Mutating a nanobody against a tail assembly chaperone

Target, the tail assembly chaperone: MGRLSQQFATKVSLAMLADKYGKLWKDAYVEIAPLTMKQLPELRNFQGEASADGELTDDQTAQLLPMVKKGFVGGKIVFNGELVAAEADDLDDLPVSAASQVIVAAVGATDPK

Starting nanobody, numbered sequentially along the chain: EVQLVESGGGLVEAGGSLRLSCVASGLPFALYSMAWFRQVPGQEREFVSHINQLDGSTYYADSVKGRFTISRDNAKNAMYLQMNELKPDDTAVYYCAAILGGSGYFDDPDGVDFWGQGTQVTVSS

Predicted structure:
């Protein structure tokens, strides 16, 4: 990650996890830098059908998450009943639906040229 | 293979209405903002409307604002354009367009990642 990308990071809420996993998740989030110019061609070449409900498939989520992780800046997650500082590898442990929403939001924060 | 397939075009009298549909396949629809452009022979493609992939916010060219409504249904991999109060000046081929990510060059044809093949709309006086 470049030295300047942290200041452009977007905050992505993880509050969607609160109903199933507890109230503290309402305050959880990750900060993801916009996709870099190096990453945009790979994302544009990424193809595959959406699931029947129009969300990313599990396979698409697994394939795209590493790209989004490279932009990880920080955040807060719930661990052992406490809100703690997030680490990039915590993204790998999110439920697939939350990981999918992080990817969608990170792509939406990227300004295409 | 990415495909954007438009439908719903046709011949309509001035003042009438049409509803265009675009169904996408071969791309992760949730990652794409969607747009409609139109083209009259001998002219460049003209921006009509855009709907954002993340928050669903919409934008319209001044010439169609108030008359056209864009919408999307991610569950169906589809985008729609409801066209009301049609005028002869609306006659054109209408193209579905997919744009990766958020806003930016949504009204610039050069910013479009994938195009449909177009559907003809003809408004008679």
């Amino acid at each position: 990650m470049g030295r300047l990308s942290q200041q452009f990071a977007t905050k992505v809420s993880l509050a969607m996890l609160a109903d199933k996993y507890g109230k503290l998740w309402k305050d959880a989030y990750v900060e993801i830098a916009p996709l870099t110019m190096k990453q945009l061609p790979e994302l544009r070449n990424f193809q595959g059908e959406a699931s029947a409900d129009g969300e990313l498939t599990d396979d698409q989520t697994a394939q795209l998450l590493p790209m989004v992780k490279k932009g990880f800046v920080g955040g807060k997650i719930v661990f052992n009943g406490e809100l703690v500082a997030a680490e990039a590898d915590d993204l790998d442990d999110l439920p697939v639906s939350a990981a999918s929403q992080v990817i969608v939001a990170a792509v939406g924060a990227t300004d295409p040229k | 293979e990415v495909q954007l397939v438009e439908s719903g075009g046709g011949l309509v009298e001035a003042g009438g209405s049409l509803r265009l549909s675009c169904v996408a396949s071969g791309l992760p629809f949730a990652l794409y903002s969607m747009a409609w452009f139109r083209q009259v022979p001998g002219q460049e493609r003209e921006f009509v409307s855009h709907i954002n992939q993340l928050d669903g916010s919409t934008y319209y060219a001044d010439s169609v604002k108030g008359r056209f409504t864009i919408s999307r249904d991610n569950a169906k991999n589809a985008m729609y354009l409801q066209m009301n109060e049609l005028k002869p000046d609306d006659t054109a081929v209408y193209y579905c367009a997919a744009i990766l990510g958020g806003s930016g060059y949504f009204d610039d044809p050069d910013g479009v990642d994938f195009w449909g093949q177009g559907t003809q709309v003809t408004v008679s006086s």

All structures and binding changes were computed predictions, not measurements.

1. The first step combined P28→T in the binder's CDR1 loop with D113→Y in CDR3. P28 had rested against target F46, and D113 had formed a salt bridge with target R44. Carrying both mutations, the binder was predicted to be weaker than the starting design, which remained the parent sequence. No reliable binding position emerged, perhaps because a nonpolar contact and a charge pair were disturbed together.

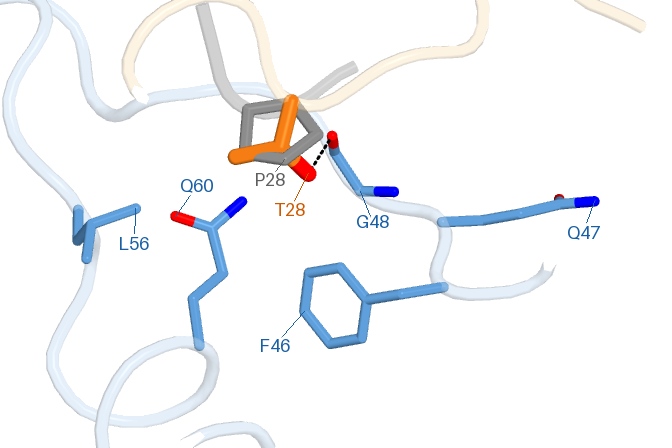
P28→T near target F46, Q47 and Q60, with the old side chain gray, the new one orange and target residues blue. The close-ups each come from a single predicted structure, whose polar contacts are dashed; the text follows the consensus of the predictions, so the two can differ.

2. A30→R replaced a CDR1 alanine that only grazed target G54 and V104. With this mutation, the binder's modelled hold tightened, and the variant became the parent sequence. The arginine formed a salt bridge with target E55 and lay against V104, so its length and positive charge probably let it use a surface that alanine could scarcely reach.

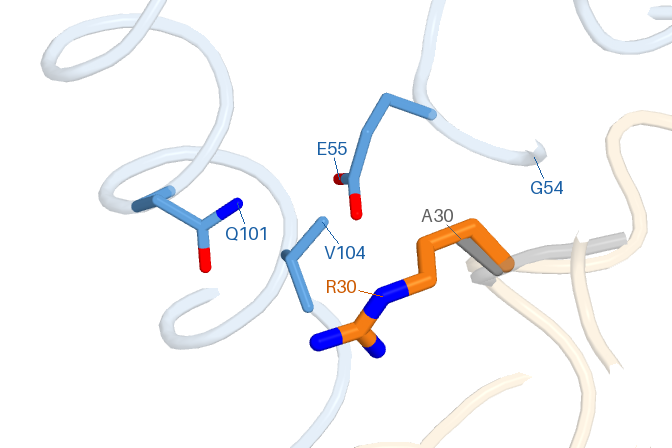
A30→R beside target G54, E55 and V104.

3. Y32→Q removed a CDR1 aromatic ring that lightly touched target L43 and R44. On evaluation, this binder was predicted to bind far more weakly than the parent sequence. It had no dependable placement on the target. The slight original contacts did not explain so large a loss; the ring may have supported the binder's own loops.

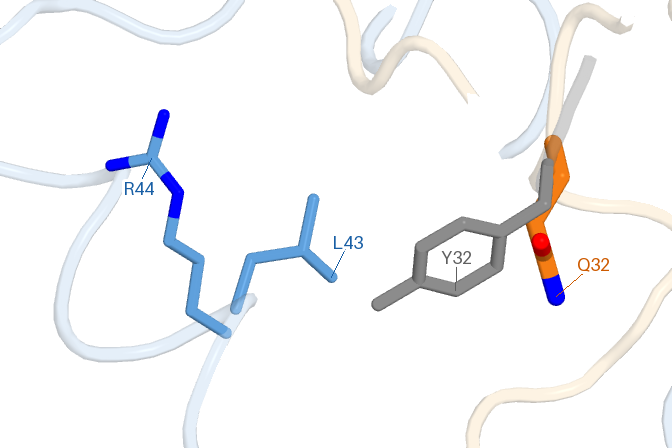
Y32→Q beside target L43 and R44.

4. G102→R added a side chain in CDR3, where glycine had made backbone hydrogen bonds with target G108 and T110. The variant was expected to bind about as tightly as the parent sequence, and was not kept. R102 formed a salt bridge with target D111, while binder Y105 lost its contact with target K113, so gain and loss may have cancelled.

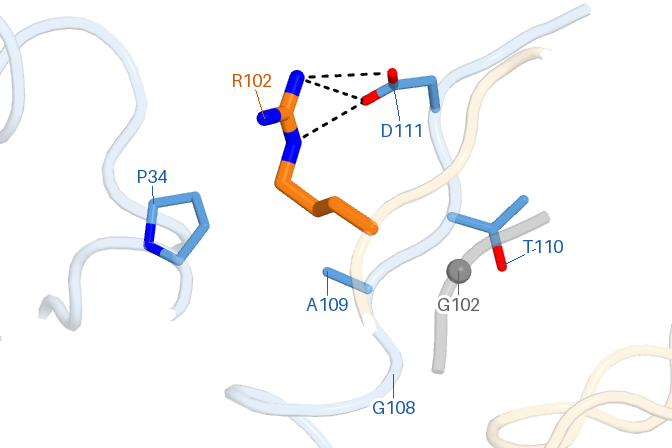
G102→R near target G108, T110 and D111.

5. L31→R in CDR1 came with G111→R in CDR3. L31 had nestled among target L56, V104 and V107, whereas G111 had only brushed target K113. The pair registered as a large predicted regression from the parent sequence. No convincing complex formed. A charge probably suited the hydrophobic patch poorly, although arginine near the target's lysine could also have contributed.

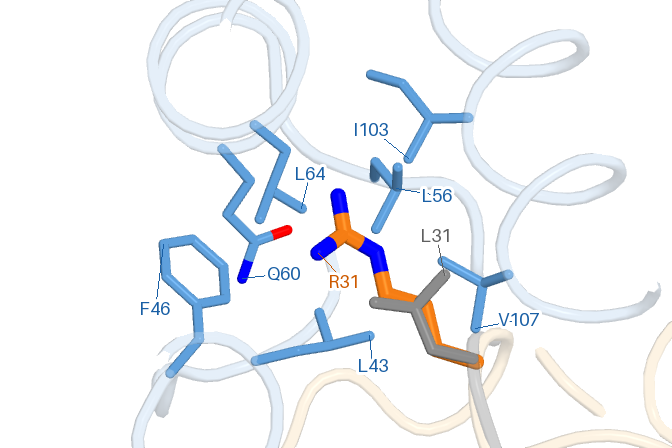
L31→R overlaid on the parent's pose, among target L43, L56 and V107.

6. This step joined R30→Y, Y32→W, L54→M and D110→W. In CDR1, R30 had engaged target E55 and V104, and Y32 had skimmed target L43 and R44. L54 in CDR2 had leaned on target V104 and A105, and D110 in CDR3 had made a backbone hydrogen bond to target K113. Carrying all four, the binder was predicted to be much weaker than the parent sequence. Its placement was uncertain, and losing the arginine was only one plausible cause.

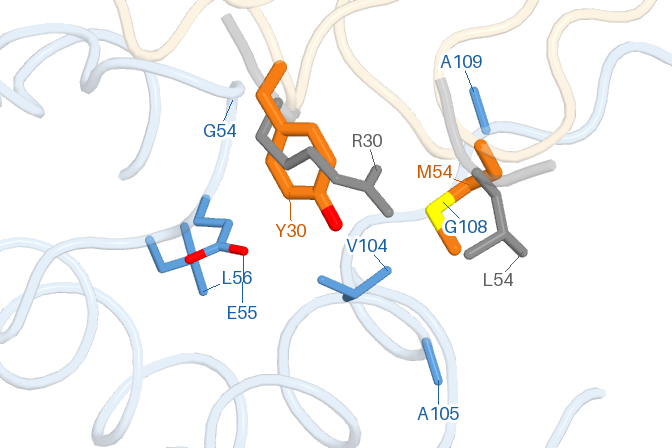
R30→Y and L54→M near target E55, V104 and A105.

7. CDR3 received G102→S, G104→A, Y105→D and D110→S. G102 had bonded to the target backbone at G108 and T110, G104 had grazed target D111, and Y105 and D110 had both contacted target K113. With these mutations, the computed hold was essentially unchanged, and the parent sequence stayed. S102 kept both partners, and A104 gained a backbone hydrogen bond to target D111. That gain may have offset the fading contacts with K113 and the loss of binder R30's salt bridge.

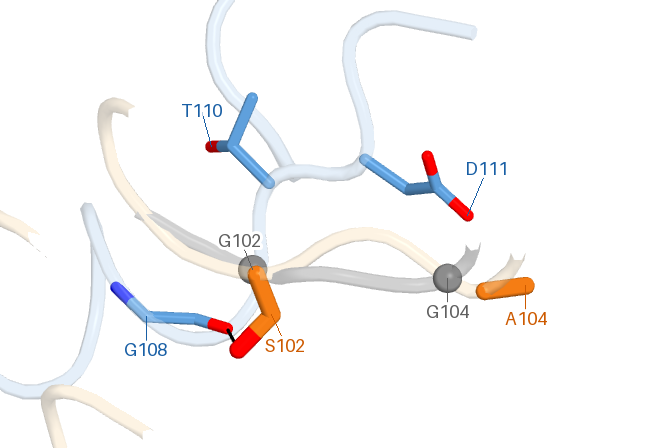
G102→S and G104→A beside target G108, T110 and D111.

8. G26→F and G111→F replaced two binder glycines. G26 in CDR1 had shared a backbone hydrogen bond with target G48, and G111 had lain at the edge of target K113. When modelled, this binder bound more weakly than the parent sequence. F111 packed against K113 and bonded to it, but the G48 bond disappeared, as did contacts from binder G102 to target T110 and binder Y105 to K113. The bulky rings may have distorted either loop.

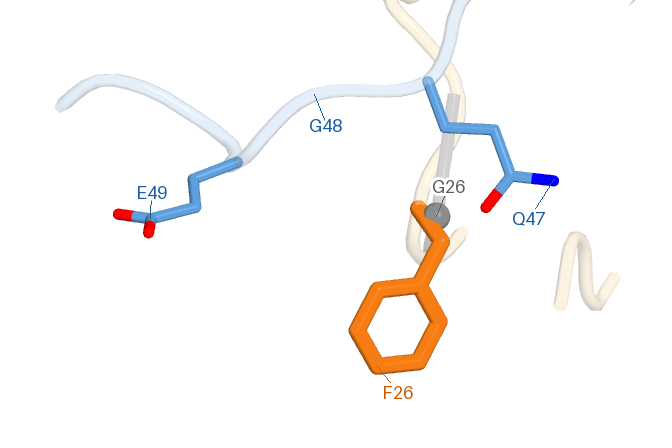
G26→F near target Q47, G48 and E49.

9. L27→V in CDR1 accompanied L100→G in CDR3. The backbone of L27 had bonded to target G48, and L100 had pressed against target L43 and R44. One would have expected this variant, from its model, to bind far more weakly than the parent sequence. It found no trustworthy position. Stripping away the side chain of L100 plausibly left a gap, though neither mutation was tested alone.

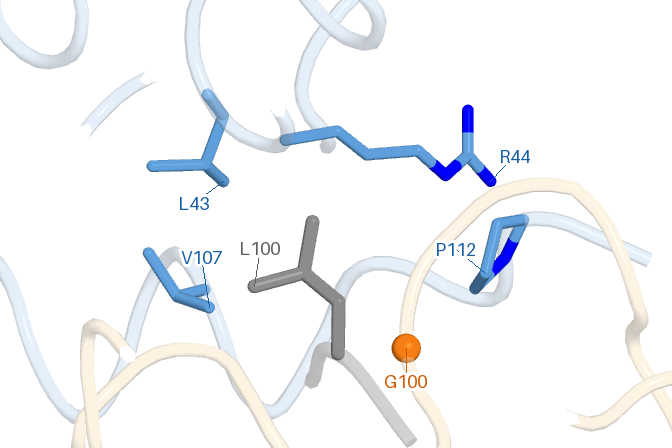
L100→G overlaid on the parent's pose, near target L43, R44 and V107.

10. L27→G was paired with G101→L in CDR3. L27 had bonded to target G48, while G101 had only skirted target V107, G108 and T110. The prediction was a regression from the parent sequence. L101 reached target L35, L40 and V107, and the binder shifted, bringing its L31 onto target L64 and its F106 onto target T110 and D111. Backbone bonds from binder positions 27 and 102 were lost, which may have outweighed the added packing.

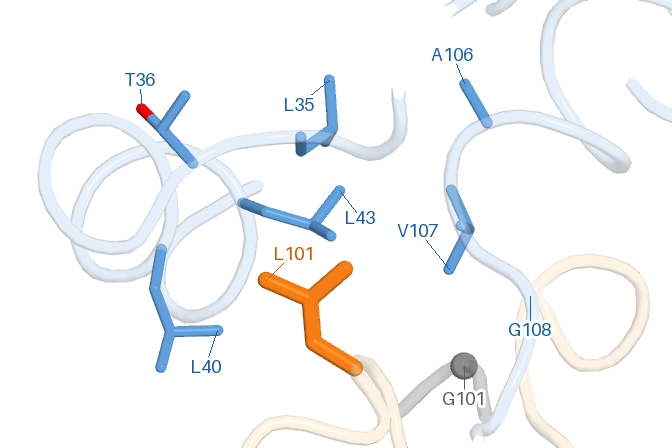
G101→L among target L35, L40 and V107.

11. L27→D and Y105→N altered binder residues that had contacted target G48 and K113, respectively. Carrying them, the binder was predicted to be far weaker than the parent sequence. The complex could not be modelled with confidence. A charge in place of leucine may have unsettled CDR1, but the two effects could not be separated.

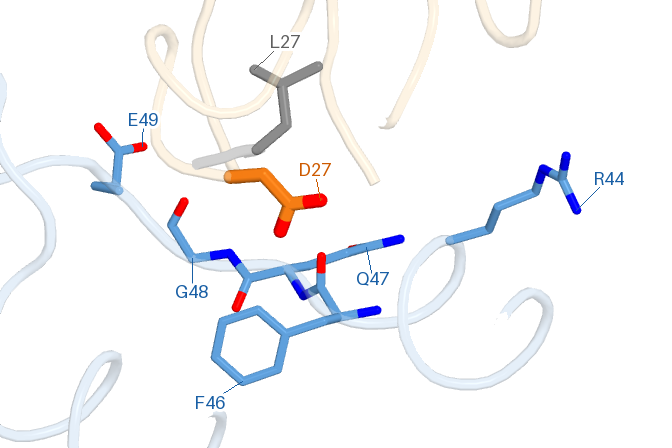
L27→D overlaid on the parent's pose, near target F46, Q47 and G48.

12. L27→Q changed only the binder leucine whose backbone had bonded to target G48. With it, the predicted hold loosened sharply. No well-defined binding position remained. Glutamine could in principle make the same backbone bond, so the leucine side chain probably helped shape CDR1, consistent with the losses in variants bearing valine, glycine or aspartate there.

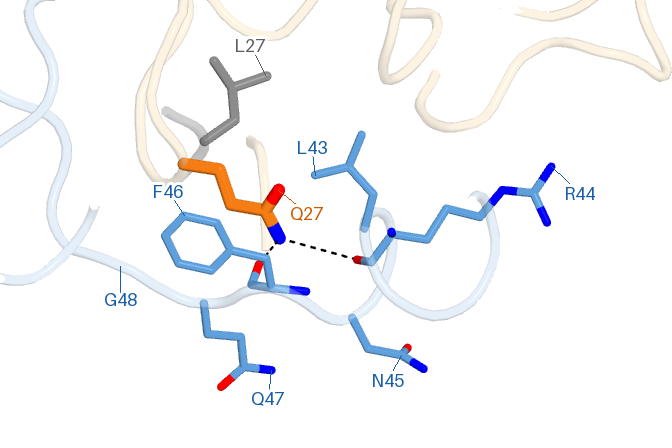
L27→Q near target R44, F46 and G48.

13. L54→M in CDR2 was combined with Y105→E in CDR3. L54 had lain against target V104 and A105, and Y105 against target K113. On evaluation, this binder was predicted to bind more strongly than the parent sequence, and replaced it. M54 kept the same partners, E105 made no lasting contact, and binder I99 settled against target P112. A better fit of flexible methionine or a rearranged CDR3 could have been responsible.

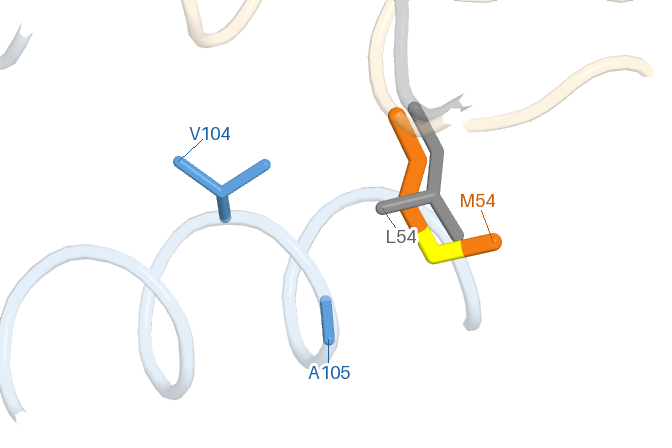
L54→M beside target V104 and A105.

14. P28→M and L31→I in CDR1 came with V112→I and F114→Y in CDR3. P28 had touched target F46, and L31 target L56, V104 and V107; V112 and F114 had grazed target K113 and R44, respectively. The variant was expected to bind more weakly than the parent sequence. M28 added target Q47 and Q60, and binder R30 reached target L56, but I31 traded L56 and V104 for target L43. Packing by binder I99 and D113 also lapsed, so scattered losses may have outweighed the gains.

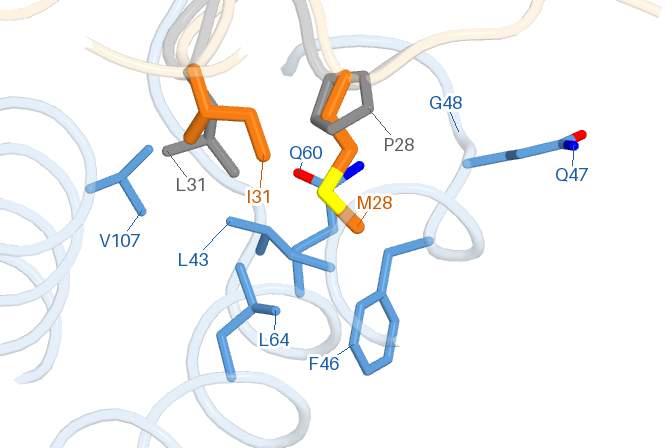
P28→M and L31→I near target L43, F46, Q60 and V107.

15. R30→K exchanged the binder arginine that had paired with target E55 and rested on V104. The computed result was a large regression from the parent sequence. Lysine kept both interactions, so the local contacts did not explain the drop. Elsewhere, binder N74 and D113 lost packing against target G54 and R44, respectively, suggesting that arginine's broad, flat end group had helped seat the binder.

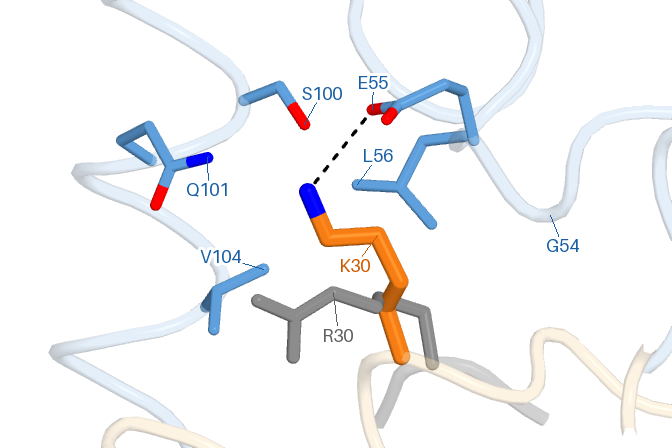
R30→K beside target G54, E55 and V104.

16. G102→S and G111→A enlarged two CDR3 glycines. In this parent, G102 had bonded to the backbone of target T110, and G111 had brushed target P112 and K113. Carrying the pair, the binder was predicted to be weaker than the parent sequence. S102 added a hydrogen bond to target G108, but binder M54 moved from target V104 to G108 and binder I99 left P112. The lost hydrophobic packing possibly cost more than the bond supplied.

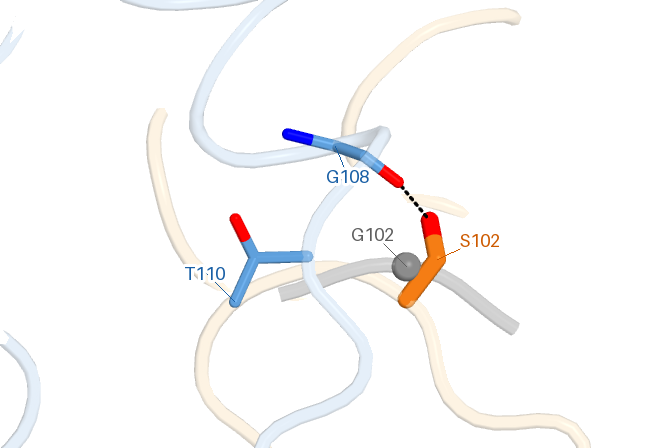
G102→S beside target G108 and T110.

17. P28→L in CDR1 joined G102→S, D108→Y and G111→A in CDR3. P28 had rested on target F46, G102 had bonded to target T110, D108 had lacked a steady partner, and G111 had grazed target P112 and K113. With these mutations, the modelled hold tightened, and the variant became the parent sequence. L28 spanned target F46, G48 and Q60, binder S102 and S103 both bonded to the target backbone at G108 and T110, and binder L100 reached target V107. Since G102→S and G111→A had fared worse by themselves, the gain apparently required P28→L, D108→Y or both. Leucine seemed the likelier contributor, as Y108 only skimmed target K113.

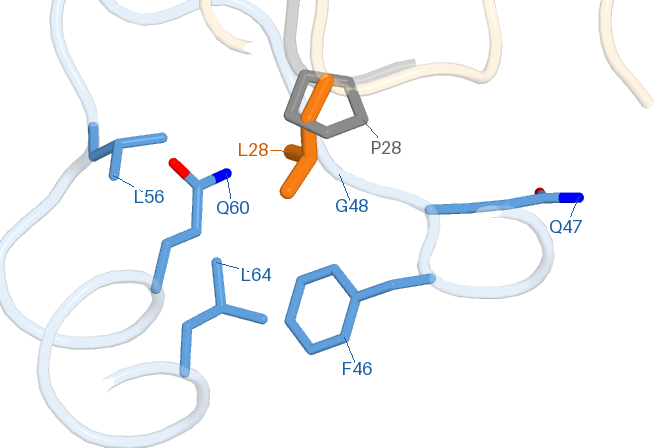
P28→L among target F46, G48 and Q60.

This last variant was the best overall, with a confidently modelled interface and far stronger predicted binding than the start. It carried P28→L, A30→R, L54→M, G102→S, Y105→E, D108→Y and G111→A.

Final sequence: EVQLVESGGGLVEAGGSLRLSCVASGLLFRLYSMAWFRQVPGQEREFVSHINQMDGSTYYADSVKGRFTISRDNAKNAMYLQMNELKPDDTAVYYCAAILGSSGEFDYPDAVDFWGQGTQVTVSS

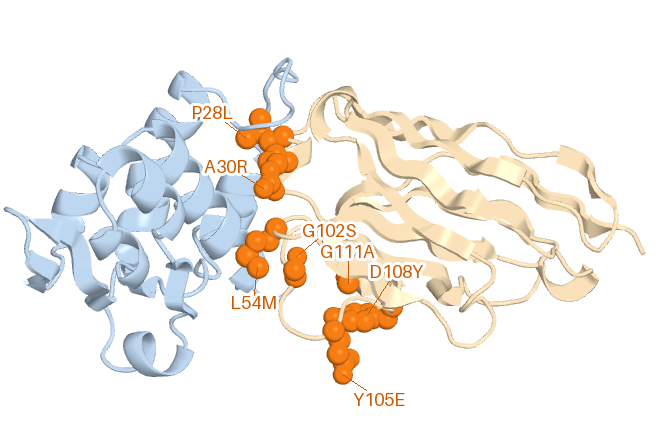
The final complex, with the target pale blue, the binder pale orange and side chains that differ from the start as orange spheres.

The predictions favored a binder that covered the target's nonpolar surface with aliphatic side chains: L28 on target F46, L31 among target L43, L56, V104 and V107, M54 on target V104 and A105, and L100 on target L43 and V107. Around these they favored complementary charges, with arginine specifically at binder position 30 facing target E55, and binder D113 paired with target R44 and K113. Small residues at binder positions 102 and 103 suited backbone hydrogen bonding to target G108 and T110.

The predictions disfavored replacing binder L27 or Y32, despite their modest contacts, and substituting lysine for R30. Judging only from combined mutations, they also disfavored a charge at binder position 31, bulk at 26 or 101, and removal of L100 or D113. Added contacts tended to be favored only when the existing packing and backbone bonds largely survived.